# Reading an antibody interface with a DUF59 protein

The target is a DUF59 domain-containing protein from Hyphomicrobiales, possibly a single domain of it. Its site combines a charged N-terminal loop, the following helix, a strand and the C-terminal tail. All structures and binding outcomes here are computed predictions, not measurements.

Target sequence: MRDDEISPARRADDALRTLLDPETDVGIVDLGLIYALEVDSAGVATVVMTTTARGCPVADHLREAVAIRLAAVEGIERVDVTLTWDPPWTPDRMVRSD

Starting antibody Fv: VH: EVQLVESGGGLVQPGGSLRLSCAASGFTISDSYMHWVRQAPGKGLEWIGEIKAQINTINVHEKFKDRFTISVDKAKNSAYLQMNSLRAEDTAVYYCTREADDDDDDIYLDVWGQGTLVTVSS VL: DIQLTQSPSSLSASVGDRVTITCRASESVDYKGVNILQWYQQKPGKAPKLLIYAASTLQSGVPSRFSGSGSGTDFTLTISSLQPEDFATYYCQQARYQITFGQGTKLEIK

Predicted starting complex, target first:
Amino acid sequence: MRDDEISPARRADDALRTLLDPETDVGIVDLGLIYALEVDSAGVATVVMTTTARGCPVADHLREAVAIRLAAVEGIERVDVTLTWDPPWTPDRMVRSD
Amino acid sequence: EVQLVESGGGLVQPGGSLRLSCAASGFTISDSYMHWVRQAPGKGLEWIGEIKAQINTINVHEKFKDRFTISVDKAKNSAYLQMNSLRAEDTAVYYCTREADDDDDDIYLDVWGQGTLVTVSS
Amino acid sequence: DIQLTQSPSSLSASVGDRVTITCRASESVDYKGVNILQWYQQKPGKAPKLLIYAASTLQSGVPSRFSGSGSGTDFTLTISSLQPEDFATYYCQQARYQITFGQGTKLEIK
Repeated sequence: MRDDEISPARRADDALRTLLDPETDVGIVDLGLIYALEVDSAGVATVVMTTTARGCPVADHLREAVAIRLAAVEGIERVDVTLTWDPPWTPDRMVRSD
Repeated sequence: EVQLVESGGGLVQPGGSLRLSCAASGFTISDSYMHWVRQAPGKGLEWIGEIKAQINTINVHEKFKDRFTISVDKAKNSAYLQMNSLRAEDTAVYYCTREADDDDDDIYLDVWGQGTLVTVSS
Repeated sequence: DIQLTQSPSSLSASVGDRVTITCRASESVDYKGVNILQWYQQKPGKAPKLLIYAASTLQSGVPSRFSGSGSGTDFTLTISSLQPEDFATYYCQQARYQITFGQGTKLEIK
């Protein structure tokens, strides 16, 4: 991969947009479930995410789906995904999708 | 109307730190990739990095990664450039600029602030 | 990084002249049939202003005397009839890969 190619972080963002929340069938990015995404120079992707409700029965499954999807992105060597509800999710985090 | 206004430039000694601000109006800053570009006196334009703050997608050129950090405060609709370990060669006008958000595959910068001058001198 | 080399580095011209400025990329900036190459105008003490994107698409509000052409690695900005307000420095910029700018072409009054 070329050093000056469009970054792994942009590719990771695109990859996250392919994932749907199984409870709502809305993309997890558009639903506002992703609080942060960074990819460092060593290819370590760090994701902070949430679910629409604390205690969501599929939260760990969704976290793992994020980890697996990002691990397939070229330029990403390792993925660390953290679930949090602080701050709690609110509907005003939803975004319009194109 | 869409506007970007940079602030926070000034005189700083070598090794010092400075935080630049970019206040956006007329659009929601977290919906766009925002870029920082600098221009040394009498020189050309140099790209520093970008952020799309909806999920904090951040890219900084390798030249700056260890000294410069880009962030957004959504509540203030503002972007920031944190510069550390400043050197004389960092003396430049610093611009924030917005990437156009249409359906094109193109990446082009349609709105620019007027810039803020950073001078690094003993 | 893709290097963009503009020619000439500077030129003098008179009002009414047809002016061409070239930008050569170190490798193709084509992506899915779109050339990811922009042109900007910058006047002293001012921010750059977008003129043309996607090699040939004129930005809204830019006078029609400005046009862009080219593909792959070789691009041209043309001003069909130079006006007094066109004396400025012009930059090309690519984003097929990580953003880079040309070194600039300074256009001065003769």

HC and LC mark the binder's heavy and light chains, and residues without either label are the target's. Numbering is sequential along each chain. Each variant is built on and compared with the incumbent, the best design so far.

## Arginine in place of HC Gln54

Problem: HC Gln54, in CDR-H2, hydrogen-bonds to Arg17 and rests against Val95. Is predicted binding preserved, improved or reduced with arginine here?

Solution: Improved, and this variant becomes the incumbent. HC Arg54 hydrogen-bonds to the backbone of Arg93, despite their like charges. The pose shifts, giving Asp13 a hydrogen bond from HC Tyr33 and a salt bridge from HC Lys52, though it loses its bond to HC Thr57. Arginine's reach probably favors this arrangement.

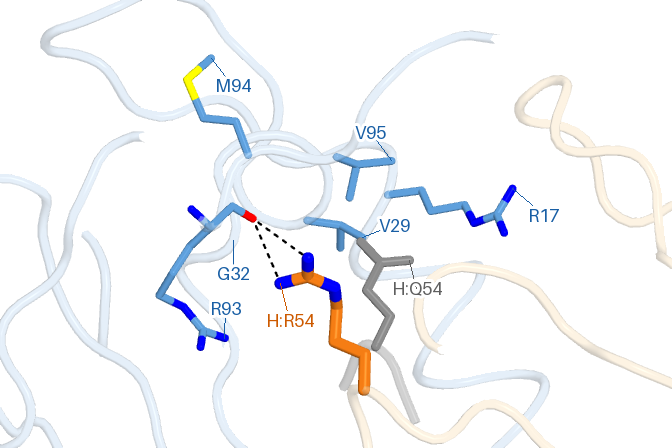
Arginine (new, orange) in place of HC Gln54 (old, gray), with target Arg17, Arg93 and Val95 in blue. Each close-up shows one of several predicted models, with close polar atoms joined by dashes; the text follows the consensus of the predictions, so the two can differ.

## Glutamate in place of HC Lys52, lysine in place of HC Arg54

Problem: HC Lys52 pairs with Asp13 but lies near Arg17, while HC Arg54 bonds to the Arg93 backbone. Would you expect these substitutions to destabilise the complex?

Solution: Yes, the modelled complex is less stable. In a shifted pose, HC Glu52 pairs with Arg17 but sits near Asp13, and HC Lys54 only contacts Val95. Either the exchanged charge conflict or the missing backbone bond could be responsible.

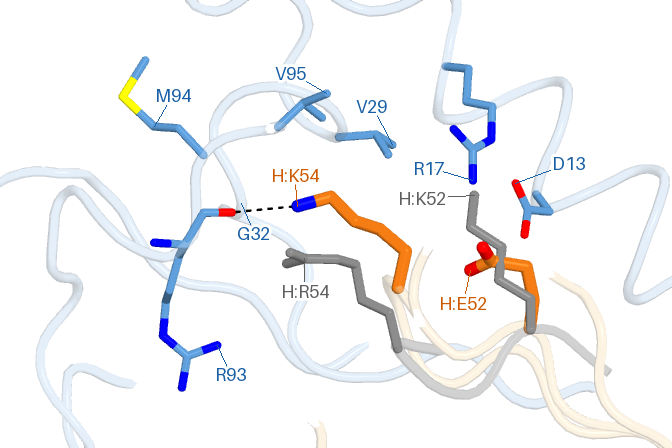
Glutamate and lysine in place of HC Lys52 and HC Arg54, with Asp13, Arg17, Arg93 and Val95.

## Leucine in place of LC Ala95

Problem: LC Ala95, in CDR-L3, only grazes Ile6. Assess whether the leucine variant is likely to gain or lose affinity.

Solution: It is predicted to lose a great deal, and no reliable pose emerges. Alanine's marginal contact does not explain this, but leucine may be too bulky for the space.

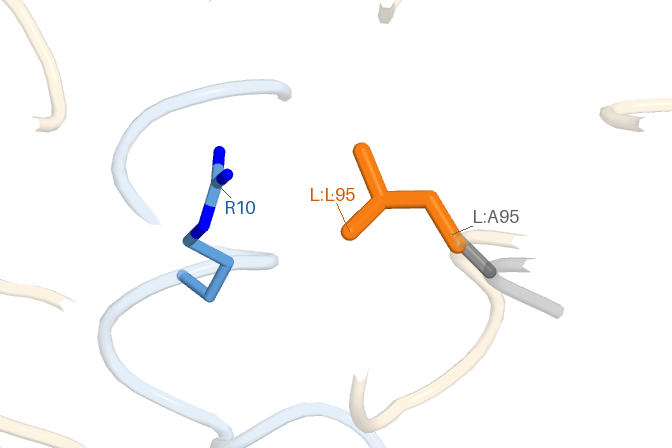
Leucine in place of LC Ala95, overlaid on the incumbent's pose, with Arg10.

## Proline in place of HC Ile55

Problem: HC Ile55 lies against Asp13 and Leu37, and its backbone hydrogen-bonds to that of Leu37. Is proline a neutral change for predicted binding?

Solution: No, it is strongly detrimental, leaving the pose uncertain. Proline has no backbone NH and restricts loop shape, so it may spoil the fit against the strand.

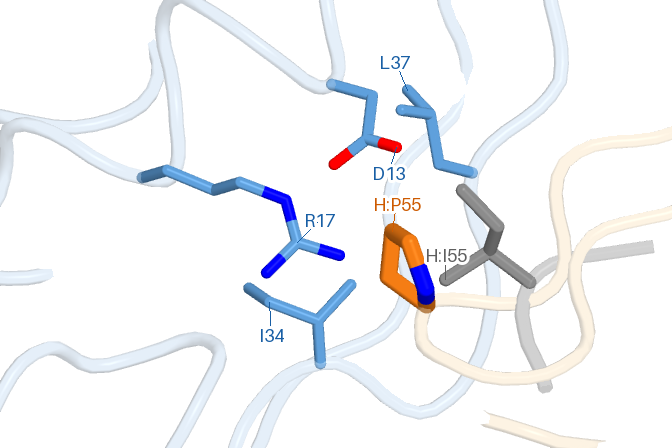
Proline in place of HC Ile55, with Asp13, Ile34 and Leu37.

## Threonine in place of HC Asp102, tyrosine in place of HC Asp105

Problem: In CDR-H3, HC Asp102 brushes Arg17 and HC Asp105 sits near the similarly charged Asp14. Do these substitutions preserve, improve or reduce predicted binding?

Solution: They improve it greatly, and both pass into the new incumbent. HC Tyr105 lies across Asp14, Ala15 and Thr18, and HC Thr102 hydrogen-bonds to Arg17. That arginine also trades HC Asp101 for HC Glu99 as its salt-bridge partner and bonds to the backbones of HC Asp104 and HC Asp106. Reduced repulsion and added packing plausibly help, though this variant cannot apportion the credit.

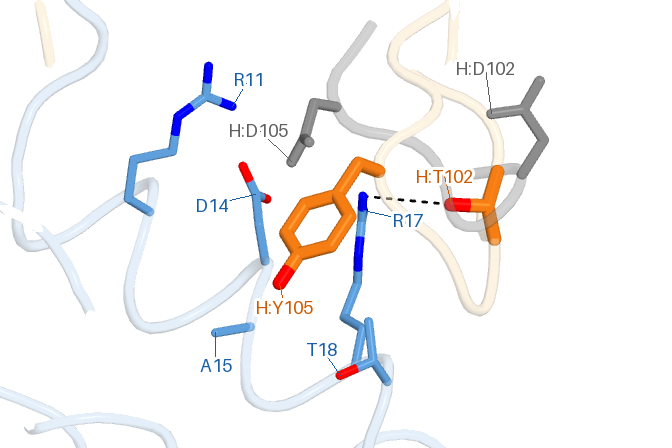
Threonine and tyrosine in place of HC Asp102 and HC Asp105, with Asp14, Ala15, Arg17 and Thr18.

## Tryptophan in place of HC Tyr105, histidine in place of LC Tyr31

Problem: HC Tyr105 covers Asp14, Ala15 and Thr18, while LC Tyr31, in CDR-L1, leans on Arg11. Would you expect this pair to destabilise the complex?

Solution: Yes, severely, according to the prediction. The pose moves, HC Trp105 retains only Asp14, and LC His31 has no lasting contact. Ring size and shape may matter at either position.

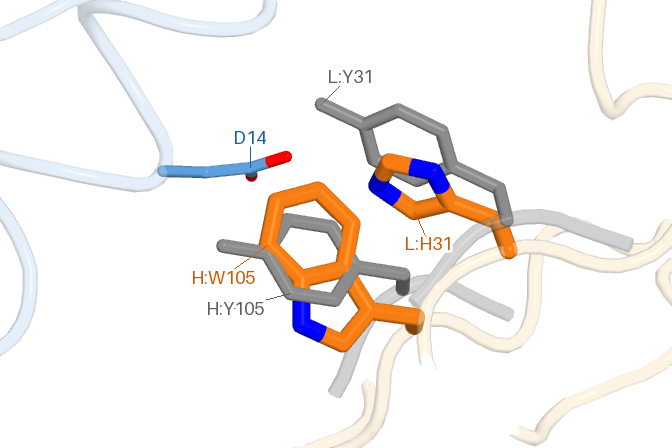
Tryptophan and histidine in place of HC Tyr105 and LC Tyr31, with Asp14 and the incumbent overlaid on the new pose.

## Isoleucine in place of HC Tyr33

Problem: HC Tyr33, in CDR-H1, contacts Arg10 and Asp13 and hydrogen-bonds to the latter. Is the isoleucine variant likely to gain or lose affinity?

Solution: A large loss is predicted, with no dependable pose. Isoleucine offers neither a flat ring nor a hydroxyl, which this charged surface probably favors.

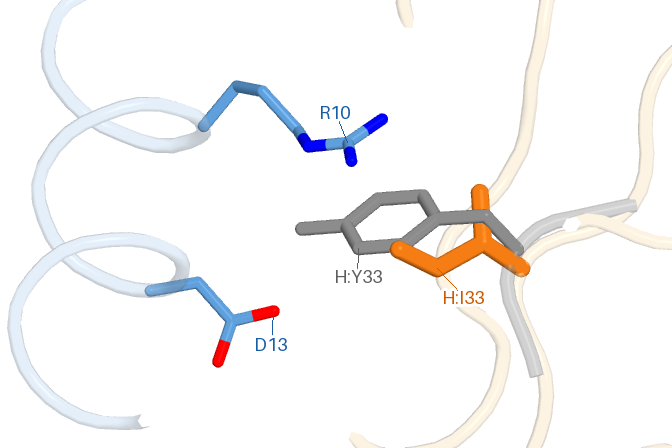
Isoleucine in place of HC Tyr33, overlaid on the incumbent's pose, with Arg10 and Asp13.

## Phenylalanine in place of HC Tyr105

Problem: HC Tyr105 rests on Asp14, Ala15 and Thr18. Is removing its hydroxyl neutral for predicted binding?

Solution: No, it is detrimental. HC Phe105 merely skims Arg11, and Arg17 loses its bonds to HC Glu99, HC Thr102 and HC Asp104. The hydroxyl may help seat the ring, although no hydrogen bond from it to the target is seen.

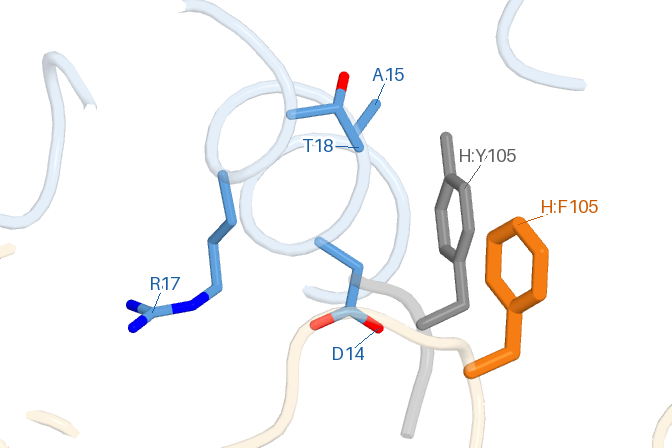
Phenylalanine in place of HC Tyr105, with Asp14, Ala15, Arg17 and Thr18.

## Glycine in place of HC Tyr105

Problem: Glycine removes the whole side chain that covers Asp14, Ala15 and Thr18. Is predicted binding preserved, improved or reduced?

Solution: Reduced. HC Gly105 makes no steady contact, the pose shifts, and Arg17 again parts from HC Glu99 and HC Thr102. Tyrosine thus appears to support its neighbours' bonds as well as making its own contacts.

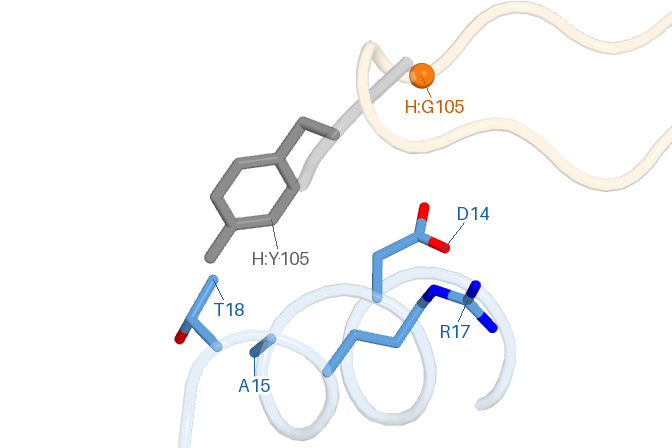
Glycine in place of HC Tyr105, with Asp14, Ala15, Arg17 and Thr18.

## Threonine in place of HC Glu50

Problem: HC Glu50, in CDR-H2, forms a salt bridge with Arg10. Would you expect threonine to destabilise the complex?

Solution: Yes, the computed complex is much less stable. HC Thr50 hardly reaches Arg10, the pose changes, and bonds to Arg17 are lost too. Short, uncharged threonine probably gives up an anchor for the wider interface.

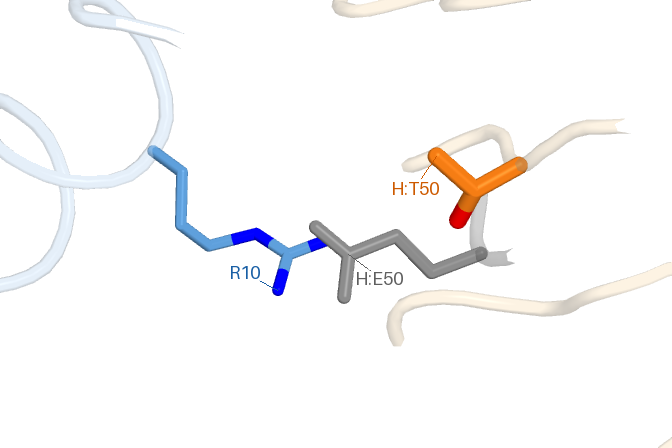
Threonine in place of HC Glu50, with Arg10.

## Aspartate in place of HC Tyr33, isoleucine in place of LC Tyr97

Problem: HC Tyr33 engages Arg10 and Asp13. LC Tyr97, in CDR-L3, lies along Arg2, Asp4 and Glu5 and hydrogen-bonds to Arg2. Assess whether this variant is likely to gain or lose affinity.

Solution: Predicted affinity falls sharply, and the binder cannot be placed with confidence. Aspartate might repel Asp13, and isoleucine might cover the loop poorly. Since replacing HC Tyr33 alone with isoleucine is already costly, the share due to LC Ile97 is unclear.

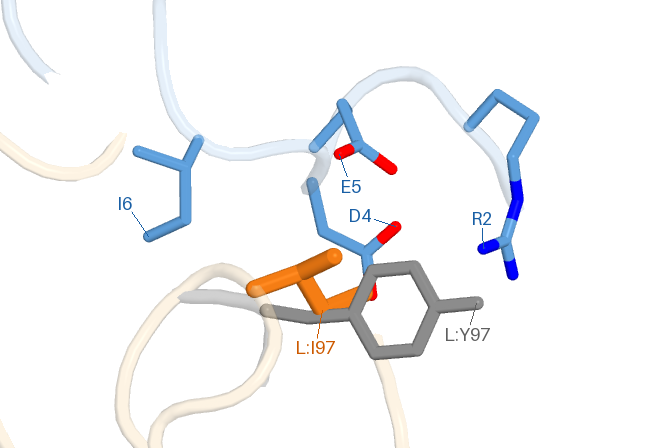
Isoleucine in place of LC Tyr97, overlaid on the incumbent's pose, with Arg2, Asp4 and Glu5.

## Serine in place of LC Arg96

Problem: LC Arg96, in CDR-L3, forms a salt bridge with Glu5. Its backbone bonds to Arg11, whose positive charge lies near its own. Is serine neutral for predicted binding?

Solution: No, it is beneficial, and this variant takes over as incumbent. LC Ser96 keeps the backbone bond to Arg11. Relief from repulsion apparently outweighs the lost salt bridge.

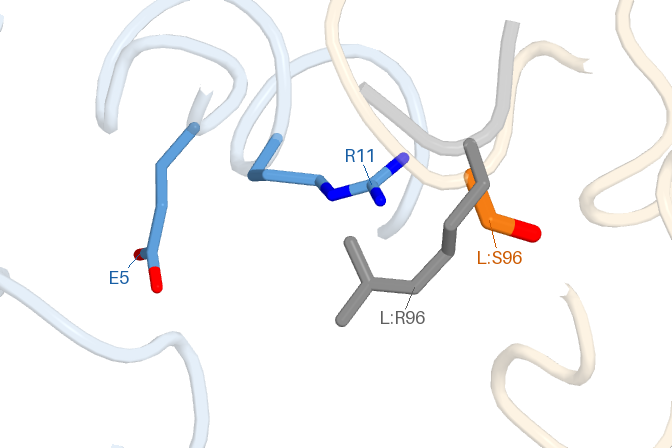
Serine in place of LC Arg96, with Glu5 and Arg11.

## Lysine in place of HC Tyr105, alanine in place of HC Asp106

Problem: HC Tyr105 spans Asp14, Ala15 and Thr18, and the HC Asp106 backbone bonds to Arg17. Do these substitutions preserve, improve or reduce predicted binding?

Solution: They reduce it greatly. In an altered pose, HC Lys105 scarcely meets Asp14 despite their opposite charges, and HC Ala106 loses steady contact. Lost tyrosine packing probably contributes, but alanine may also unsettle the loop.

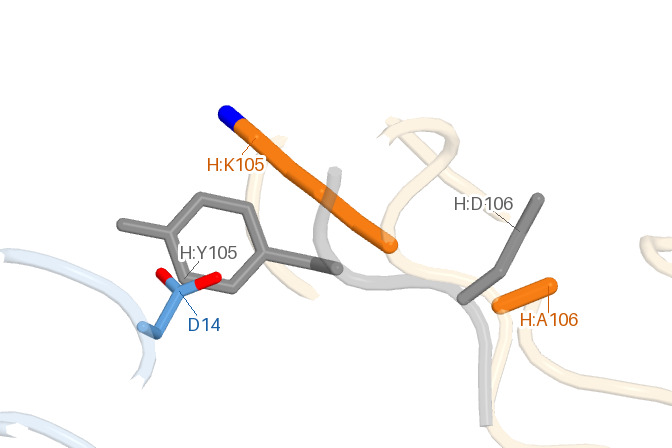
Lysine and alanine in place of HC Tyr105 and HC Asp106, with Asp14 and the incumbent overlaid on the new pose.

## Histidine in place of HC Arg54

Problem: HC Arg54 hydrogen-bonds to the Arg93 backbone. Would you expect histidine to destabilise the complex?

Solution: Yes, marked destabilisation is predicted. HC His54 touches Arg93 and bonds to it through its own backbone, while Arg17 loses HC Glu99 and HC Asp104. The shorter side chain may seat the binder less well, but local contacts do not explain the size of the loss.

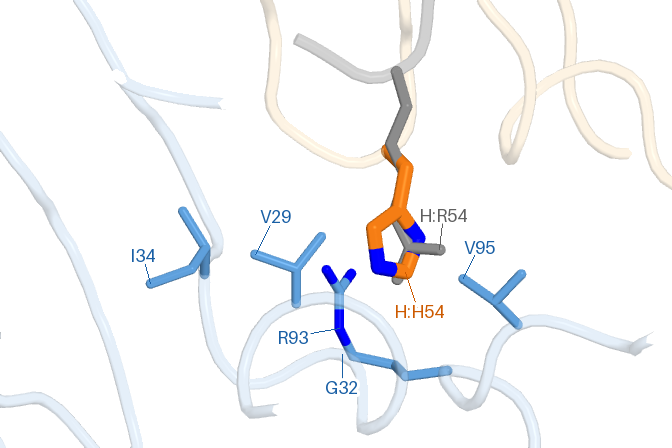
Histidine in place of HC Arg54, with Ile34, Arg93 and Val95.

## Glutamate in place of HC Asp101, phenylalanine in place of LC Tyr31

Problem: HC Asp101, in CDR-H3, sits near the similarly charged Asp30, and LC Tyr31 rests on Arg11. Is this variant likely to gain or lose affinity?

Solution: It is expected to lose heavily, and no trustworthy pose results. Glutamate could carry its charge closer to Asp30, or the tyrosine hydroxyl could matter. The two effects cannot be separated.

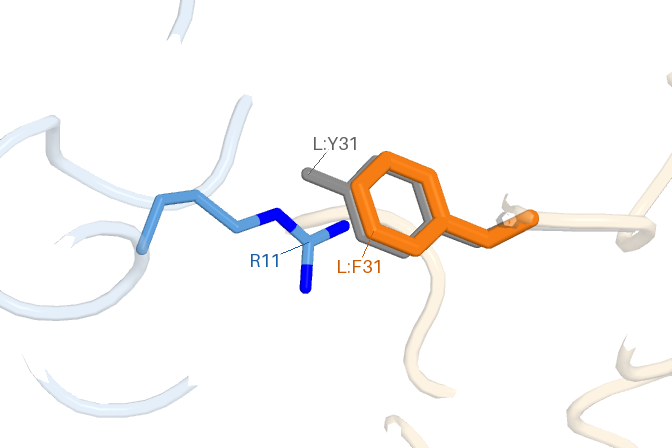
Phenylalanine in place of LC Tyr31, overlaid on the incumbent's pose, with Arg11.

## The resulting design

The best design carries HC Arg54, HC Thr102, HC Tyr105 and LC Ser96. Its interface is confidently modelled, and its predicted binding is far better than the starting antibody's.

Final sequence: VH: EVQLVESGGGLVQPGGSLRLSCAASGFTISDSYMHWVRQAPGKGLEWIGEIKARINTINVHEKFKDRFTISVDKAKNSAYLQMNSLRAEDTAVYYCTREADTDDYDIYLDVWGQGTLVTVSS VL: DIQLTQSPSSLSASVGDRVTITCRASESVDYKGVNILQWYQQKPGKAPKLLIYAASTLQSGVPSRFSGSGSGTDFTLTISSLQPEDFATYYCQQASYQITFGQGTKLEIK

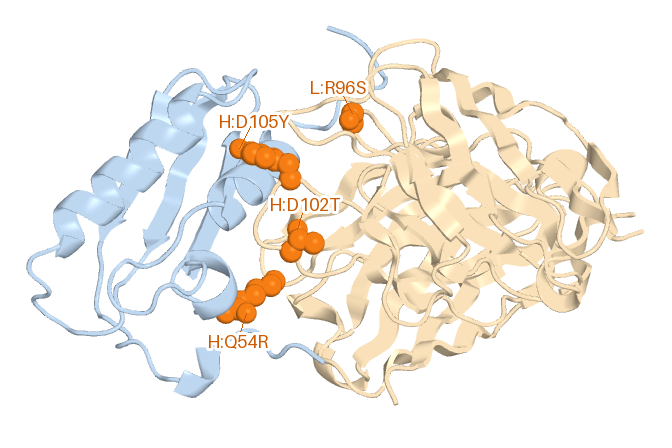
The final complex, with the target pale blue, the binder pale orange and changed side chains as orange spheres.

## What this target wants

Along the helix, the predictions favor matched charges and tyrosine packing: HC Glu50 for Arg10, HC Tyr33 for Arg10 and Asp13, and HC Tyr105 across Asp14, Ala15 and Thr18. HC Lys52 pairs with Asp13, while HC Glu99 and the CDR-H3 backbone hold Arg17, though these are not tested alone.

Elsewhere, they favor long HC Arg54 reaching the Arg93 backbone, hydrophobic HC Ile55 against Leu37, and small, uncharged LC Ser96 beside Arg11. LC Tyr31 and LC Tyr97 cover Arg11 and the N-terminal loop, but the evidence for them comes only from paired substitutions.

The predictions argue against proline at HC 55, bulk at LC 95, positive charge at LC 96, losing the acid at HC 50, and replacing HC Tyr33 or HC Tyr105, the latter even with phenylalanine.